# Editing a minibinder against a nucleotidyltransferase domain

The target was a nucleotidyltransferase domain-containing protein from the DPANN group.

Target sequence: MNLDRNVDRLVNQLKRDKSVLAVYLFGSHGTRRETPLSDVDICVFTKTTTKSDILNIKSFGSDKFDISLFDTLPIYLKSEVFKGKPLFVRDRYFIAEKFAQSFRQYQDFKKYERGFWDAARKKALA

Starting binder sequence: MTQVEHFSLVAPLARNEKELTLIYQFFVEQVRKHAKEDGEPDEEEEAQVRRAYEEFLRALRRLRRRQ

Predicted complex (target, then binder):
């Protein structure tokens, strides 16, 4: 059984929920802490992200599929989602808005992160 | 949604030339990365993204000159 068939089945299940506006495959960057088949990262975009949305959408996860809602991700992972592959897009304009918003936030985060580490470095050398 | 389609939807949302260029660099990087994974260069898609970037950049520069 190939991975593409299981991914297709998951996407078909997710898109039945009309609140699901897009599904991305991301995080294919394996590390030494991951097995090749144990961590397929799926990101789901919803118009709103309530606790009910989180519980319902995450319920489609398994040992093979790690499902996250986009709005719950830390900013550095939001940028990684957009490096992945769109598996399903219901509303491309919504996704473009999300990209612009999170990309801008990530640029601001990188600026803050550099300042934080520069200050920490100065304290360590003092 | 293709990389050129996605970029074309995002480009009008850029606040200035610097942001537009950073966004463009992101999408070119994705086109090049996916081409390497497929084992085929996608010169046409990269050219399409570049043409869209150049069109929008020219538009931004014209608006700036009028101000």
């Amino acid at each position: 059984m190939n991975l593409d068939r299981n991914v297709d089945r998951l996407v078909n299940q997710l898109k039945r929920d009309k609140s699901v506006l897009a599904v991305y495959l991301f995080g294919s960057h394996g590390t030494r802490r991951e097995t090749p088949l144990s961590d397929v990262d799926i990101c789901v975009f919803t118009k709103t992200t309530t606790k009910s949305d989180i519980l319902n959408i995450k319920s489609f996860g398994s040992d093979k599929f790690d499902i996250s809602l986009f709005d719950t991700l830390p900013i550095y992972l939001k940028s990684e989602v957009f490096k992945g592959k769109p598996l399903f897009v219901r509303d491309r304009y919504f996704i473009a808005e999300k990209f612009a918003q999170s990309f801008r936030q990530y640029q601001d985060f990188k600026k803050y992160e550099r300042g934080f580490w520069d200050a920490a470095r100065k304290k360590a050398l003092a | 949604m293709t990389q050129v389609e996605h970029f074309s939807l995002v480009a009008p949302l850029a606040r200035n030339e610097k942001e537009l260029t950073l966004i463009y660099q992101f999408f070119v990087e994705q086109v090049r990365k996916h081409a390497k994974e497929d084992g085929e260069p996608d010169e046409e898609e990269e050219a399409q993204v570049r043409r869209a970037y150049e069109e929008f950049l020219r538009a931004l520069r014209r608006l700036r000159r009028r101000q």

All structures and changes in binding described here were computed, not measured.

## 1. Binder positions 24 and 53

The first variant changed tyrosine 24 to phenylalanine and tyrosine 53 to arginine, in the second and third helices. Neither tyrosine had steadily touched the target. The edits strengthened predicted binding, and this became the working design. The new residues made no steady contact either, so contacts did not explain the gain.

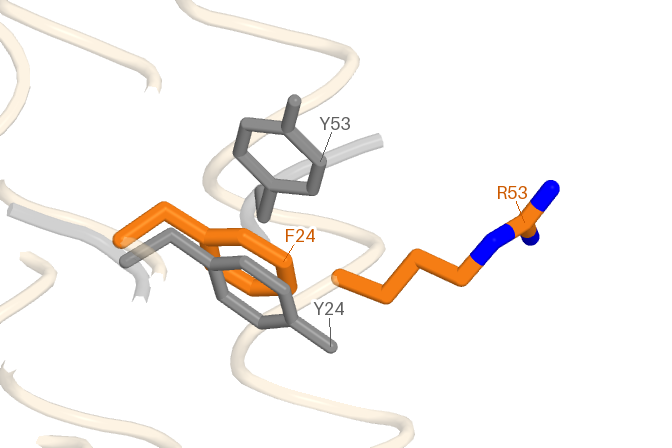
Tyrosine 24 to phenylalanine and tyrosine 53 to arginine, with old side chains gray and new ones orange; target residues, blue in close-ups, were too distant to draw. Throughout, dashed lines are the polar contacts of just the one model drawn; the discussion ignores those that don't recur across predictions.

## 2. Binder positions 22 and 26

Leucine 22 to lysine and phenylalanine 26 to asparagine both altered the second helix. Leu22 had rested on target Phe103, and Phe26 on target Phe82, Lys83, Phe99 and Phe103. The variant was predicted to bind far less strongly than the working design. No reliable bound arrangement emerged, probably because polar side chains suited this aromatic patch poorly.

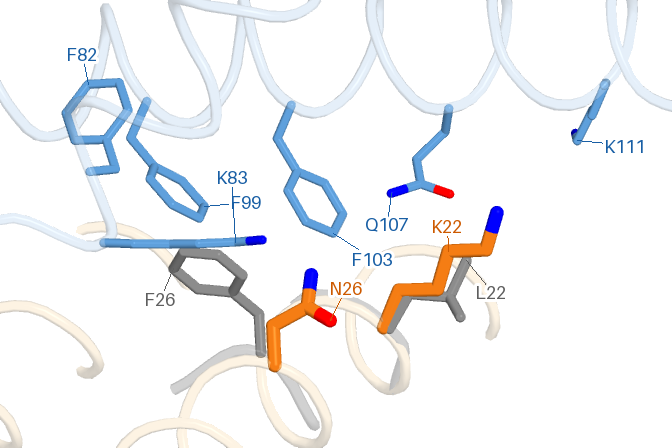
Leucine 22 to lysine and phenylalanine 26 to asparagine, overlaid on the earlier pose near target Phe82, Phe99 and Phe103.

## 3. Binder position 27

Phenylalanine 27 to valine changed a second-helix residue that had touched target Phe99. Predicted affinity decreased sharply relative to the working design. The binder could not be placed with confidence; valine was probably too short to fill the ring's space.

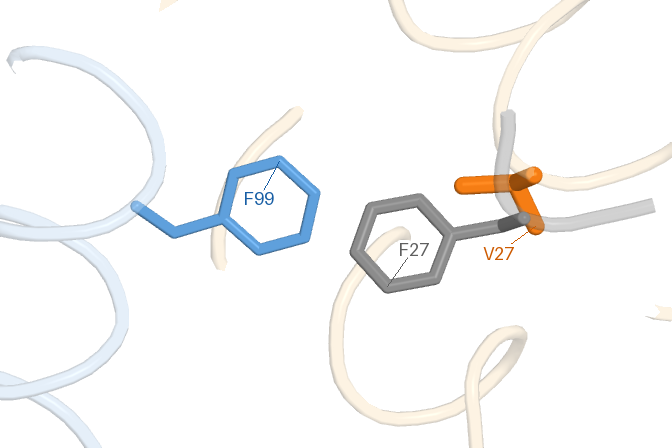
Phenylalanine 27 to valine beside target Phe99.

## 4. Binder position 1

Methionine 1 to glutamate altered the binder's amino terminus, which had lain against target Arg92. Against the working design, the prediction was far worse. Glu1 found no steady partner, and binder His6 lost target Phe82, although binder Glu19 and Leu22 gained packing on target Arg104 and Gln107, respectively. Methionine's nonpolar contact with the arginine may have been worth more than an opposite charge.

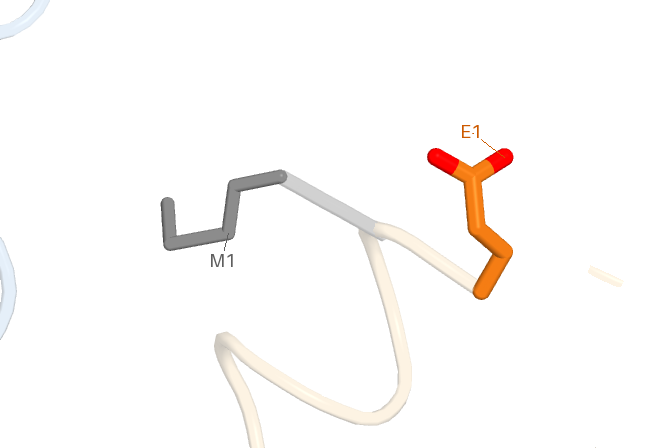
Methionine 1 to glutamate, with the old binder overlaid on the new pose and no target residue near enough to draw.

## 5. Binder positions 10 and 22

Valine 10 to isoleucine came with leucine 22 to tyrosine. Val10, in the first helix, had touched target Ala96 and Phe99, and Leu22 target Phe103. Modelled binding was much lower, with no dependable pose. Either larger side chain could have crowded the interface.

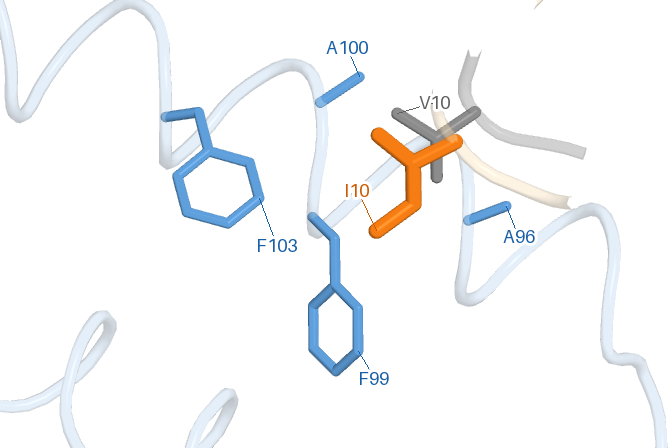
Valine 10 to isoleucine near target Ala96, Phe99, Ala100 and Phe103.

## 6. Binder position 26

Phenylalanine 26 to glutamine replaced only the ring lying among target Phe82, Lys83, Phe99 and Phe103. The edit greatly weakened predicted binding and left the binder's placement uncertain. A flexible amide apparently could not substitute for a ring among three phenylalanines.

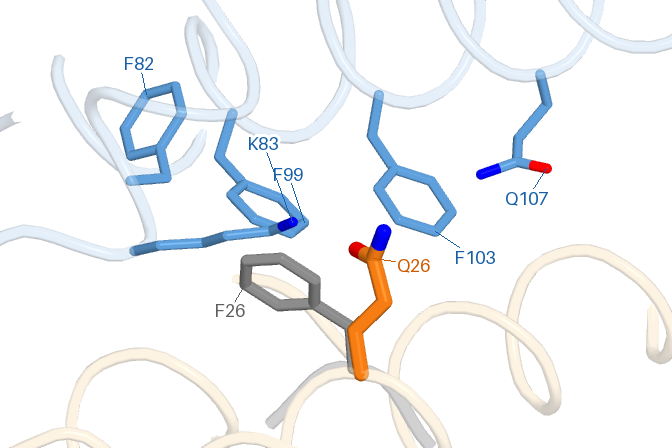
Phenylalanine 26 to glutamine, overlaid on the earlier pose near target Phe82, Lys83, Phe99 and Phe103.

## 7. Binder positions 9 and 22

This variant combined leucine 9 to phenylalanine and leucine 22 to phenylalanine. Leu9, in the first helix, had met target Arg92 and Tyr93, and Leu22 target Phe103. It was expected to bind much less strongly than the working design. No convincing complex formed, perhaps because a rigid ring fitted poorly at one or both sites.

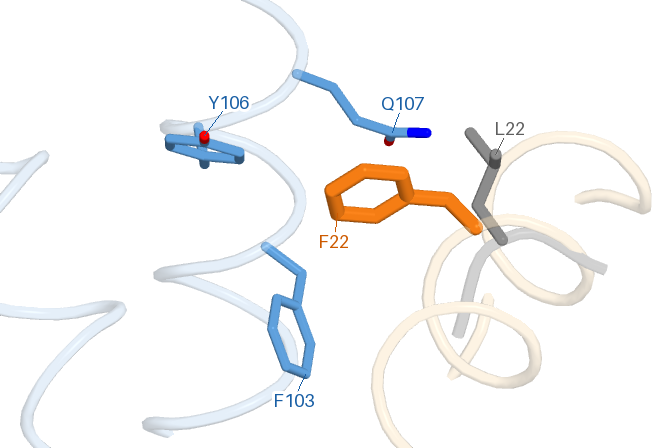
Leucine 22 to phenylalanine near target Phe103, Tyr106 and Gln107.

## 8. Binder positions 13 and 23

Leucine 13 to glutamine accompanied isoleucine 23 to threonine. Leu13 had covered target Ala96, Glu97 and Ala100, its backbone hydrogen-bonded to target Arg104; Ile23 had touched target Phe99 and Phe103. Computed affinity fell steeply, and the pose was unresolved. Both edits put polar groups at nonpolar contacts, where shedding their water was probably costly.

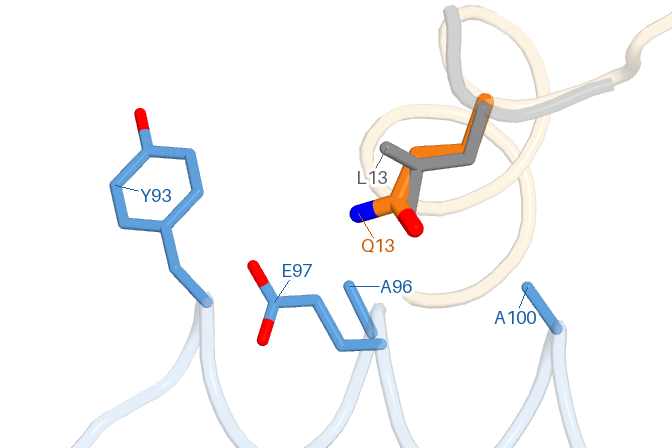
Leucine 13 to glutamine near target Tyr93, Ala96, Glu97 and Ala100.

## 9. Binder positions 15 and 26

Arginine 15 to lysine was paired with phenylalanine 26 to tyrosine. Arg15, in a loop, had leaned on target Arg104 despite their like charges, while Phe26 occupied the target's aromatic patch. The prediction was far worse than for the working design, with no trustworthy pose. Losing arginine's flat guanidinium group, adding a hydroxyl, or both could have been responsible.

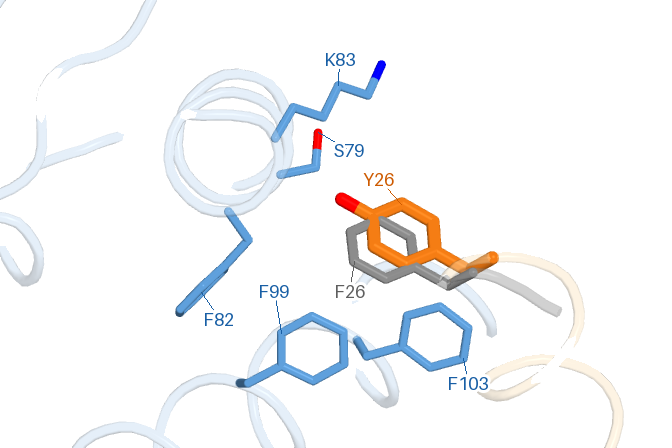
Phenylalanine 26 to tyrosine near target Ser79, Phe82, Lys83, Phe99 and Phe103.

## 10. Binder positions 3 and 23

The edits were glutamine 3 to serine and isoleucine 23 to glutamine. Gln3 had only grazed target Phe82, whereas Ile23 sat against target Phe99 and Phe103. Predicted binding was far lower, and no clear pose emerged. Polarity at position 23 was the likelier cause, echoing variant 8, though neither variant isolated it.

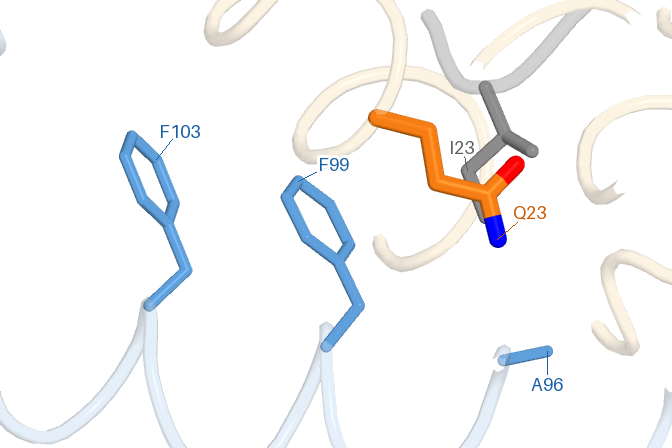
Isoleucine 23 to glutamine near target Ala96, Phe99 and Phe103.

## 11. Binder positions 10 and 22

Valine 10 to histidine and leucine 22 to methionine changed the contact with target Ala96 and Phe99 and the contact with target Phe103, respectively. They severely weakened modelled binding, leaving no reliable placement. Methionine resembles leucine, so the bulky, polar histidine seemed the more probable cause.

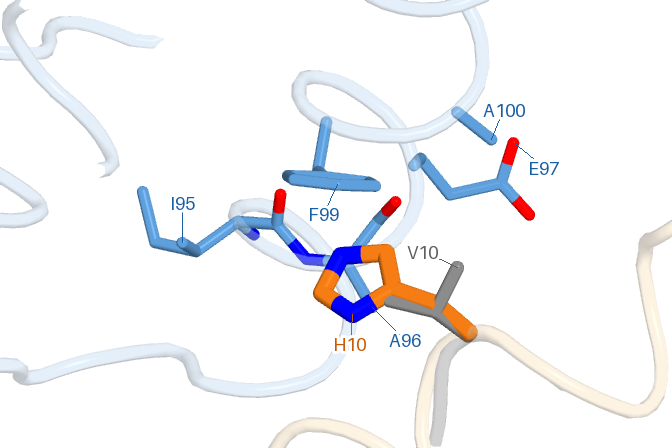
Valine 10 to histidine, overlaid on the earlier pose near target Ala96, Phe99 and Ala100.

## 12. Binder position 10

Valine 10 to isoleucine now appeared alone, at the contact with target Ala96 and Phe99. The variant was predicted to bind far less strongly than the working design and had no settled pose. One extra methylene sufficed, suggesting a tight space; this edit alone could have accounted for variant 5.

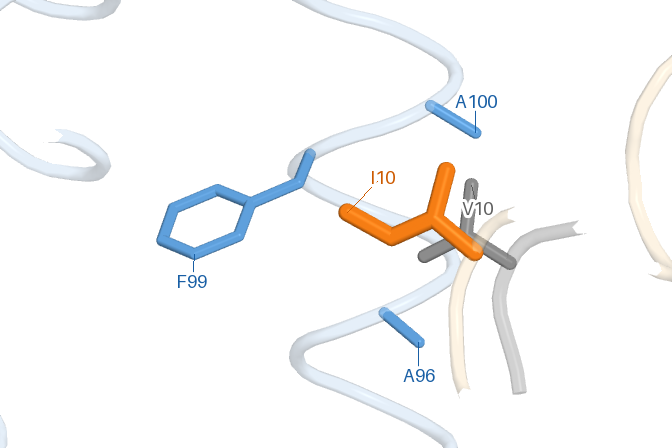
Valine 10 to isoleucine near target Ala96, Phe99 and Ala100.

## 13. Binder position 6

Histidine 6 to lysine replaced a first-helix ring that had touched target Phe82 and Phe99. Predicted affinity dropped sharply, and the binder's position became uncertain. A full positive charge was probably unwelcome against these nonpolar rings.

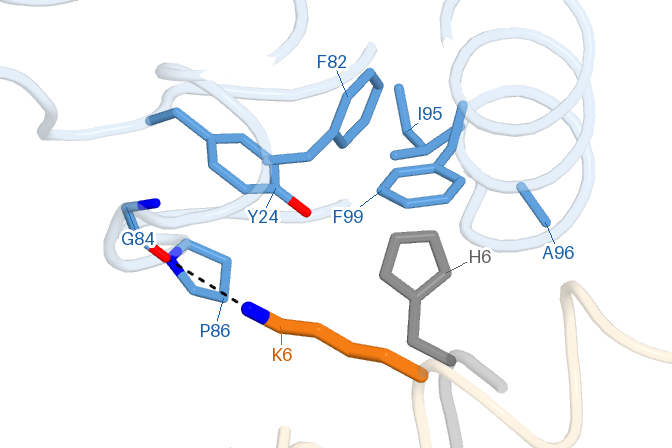
Histidine 6 to lysine near target Phe82, Ile95, Ala96 and Phe99.

## 14. Binder position 5

Glutamate 5 to leucine changed a first-helix residue that had formed a salt bridge with target Arg92. Against the working design, the prediction was worse. Leu5 reached target Phe82, Ile95, Ala96 and Phe99, and binder Val4 met target Pro86 and Val89. However, binder Met1 lost target Arg92, and binder His6 lost both target phenylalanines. The leucine seemed to displace His6, its new packing failing to repay the lost contacts.

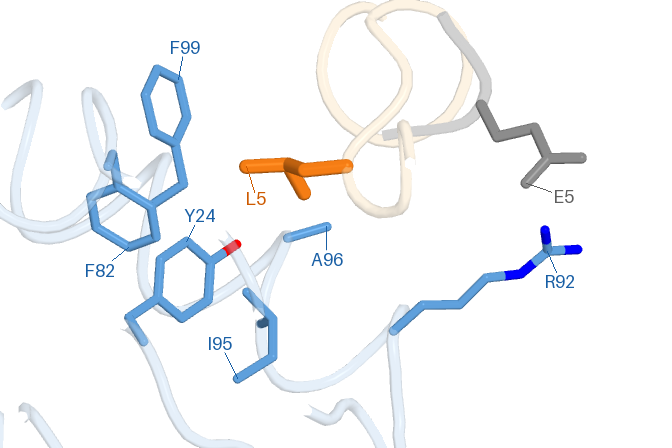
Glutamate 5 to leucine, with the old binder overlaid on the new pose near target Phe82, Arg92, Ile95 and Phe99.

## 15. Binder positions 18 and 26

Lysine 18 to glutamate joined phenylalanine 26 to tyrosine. Lys18 had lacked a steady partner; Phe26 had touched target Phe82, Lys83, Phe99 and Phe103. Predicted binding held about steady, and the working design was retained. Glu18 brushed target Lys111, Tyr26 kept only target Phe99 and Phe103, and binder Glu5 lost its salt bridge. Tyrosine was tolerable in this pairing, casting suspicion on the Arg15 edit in variant 9.

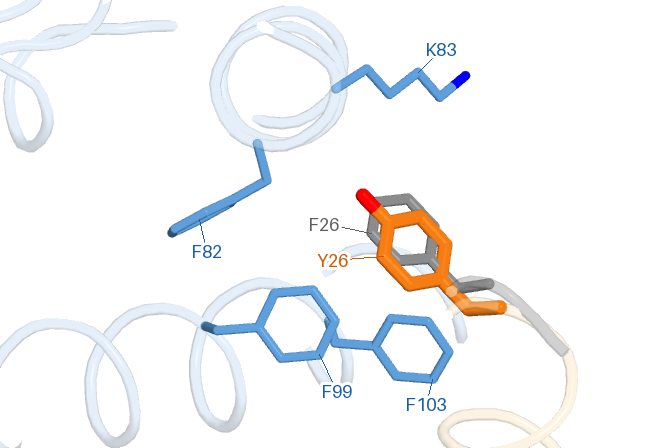
Phenylalanine 26 to tyrosine near target Phe82, Lys83, Phe99 and Phe103.

## 16. Binder positions 9 and 22

Leucine 9 to phenylalanine returned, with leucine 22 to tyrosine. Leu9 had touched target Arg92 and Tyr93, and Leu22 target Phe103. The pair greatly weakened computed binding and gave no credible pose. As in variant 7, bulk was a plausible cause, but neither position could be singled out.

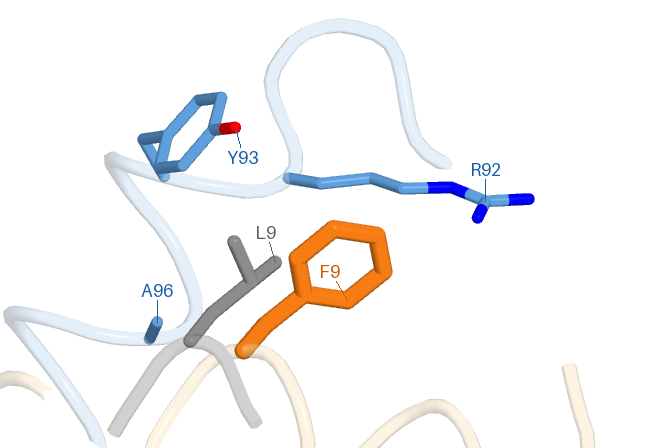
Leucine 9 to phenylalanine near target Arg92, Tyr93 and Ala96.

## 17. Binder position 18

Lysine 18 to glutamate was made alone, at a second-helix position without steady target contact. The variant was predicted to bind more strongly than the working design and replaced it. Glu18 formed no lasting contact, though reversing the charge near target Lys111 may have helped at a distance. In hindsight, Tyr26 had probably cancelled this gain in variant 15.

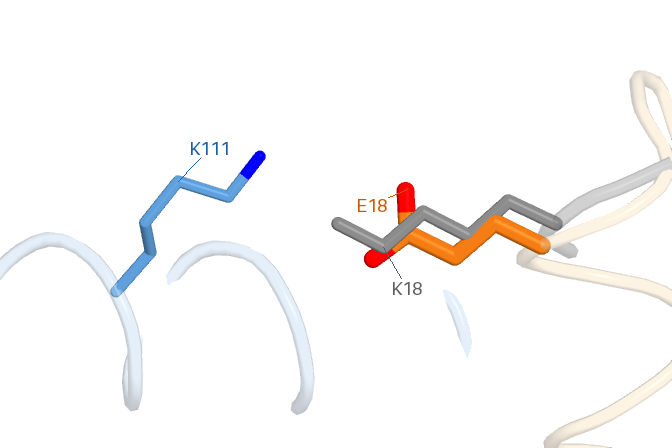
Lysine 18 to glutamate near target Lys111.

## 18. Binder positions 6 and 22

Histidine 6 to leucine came with leucine 22 to alanine. His6 had touched target Phe82, Ala96 and Phe99, and Leu22 target Phe103 and Gln107. Predicted affinity was roughly maintained, and the edits were not carried forward. Leu6 met target Ile95 and Ala96, Ala22 kept target Phe103, and binder Gln3 gained a hydrogen bond to the backbone of target Phe82. Both nonpolar replacements seemed acceptable, although a gain could have masked a loss.

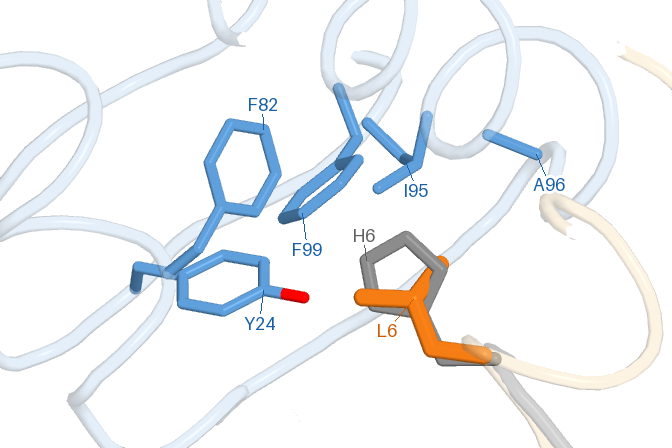
Histidine 6 to leucine near target Phe82, Ile95, Ala96 and Phe99.

## 19. Binder position 36

Lysine 36 to glutamate reversed a charge late in the second helix, where lysine had made no steady target contact. The prediction was better, and this became the working design. Glu36 also lacked a steady partner, but binder His34 gained a hydrogen bond to the backbone of target Lys83. Added negative charge may have drawn this end toward the target's basic residues.

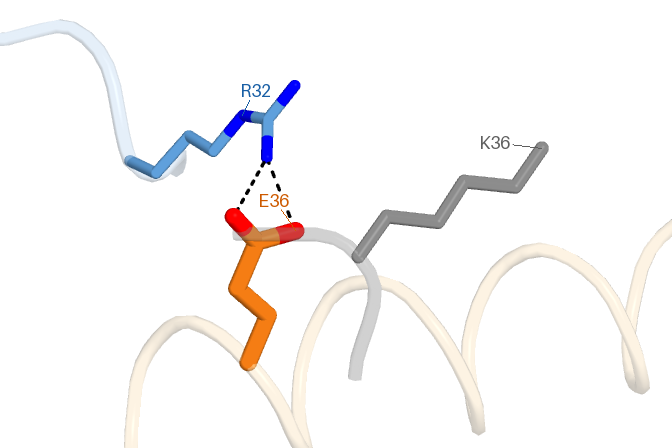
Lysine 36 to glutamate, with the old binder overlaid on the new pose and target Arg32 drawn.

## The resulting design and the target's preferences

Variant 19 was the best overall, predicted to bind far better than the start, with a confidently modelled interface. It carried tyrosine 24 to phenylalanine, tyrosine 53 to arginine, lysine 18 to glutamate and lysine 36 to glutamate.

Final binder sequence: MTQVEHFSLVAPLARNEEELTLIFQFFVEQVRKHAEEDGEPDEEEEAQVRRAREEFLRALRRLRRRQ

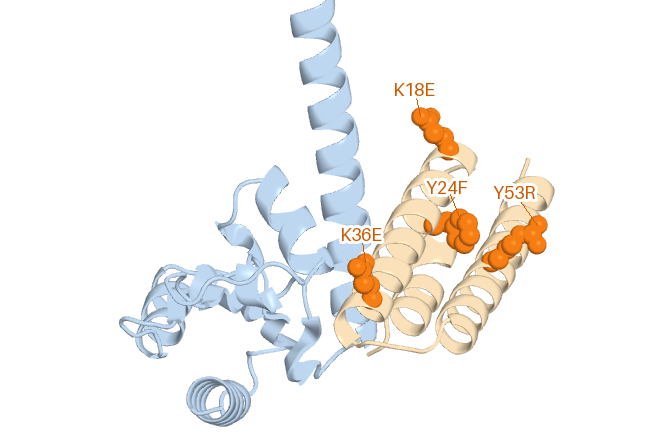
The final complex, with the target pale blue, the binder pale orange and side chains differing from the start as orange spheres.

The predictions favored a closely fitted nonpolar surface against target Phe82, Ala96, Phe99 and Phe103. Single edits supported keeping binder Phe26 and Phe27 aromatic, Val10 small, and Met1 and His6 free of added charge. Aliphatic side chains at binder positions 9, 13, 22 and 23, and arginine at 15, were supported only by paired edits.

Around this core, binder Glu5, Glu19 and Asp38 formed salt bridges with target Arg92, Arg104 and Lys85, respectively, and glutamate was favored over lysine at binder positions 18 and 36. The predictions disfavored adding polarity or bulk to the core, or trading Glu5 for leucine. Every predicted gain came from preserving the core and editing residues outside steady contact with the target.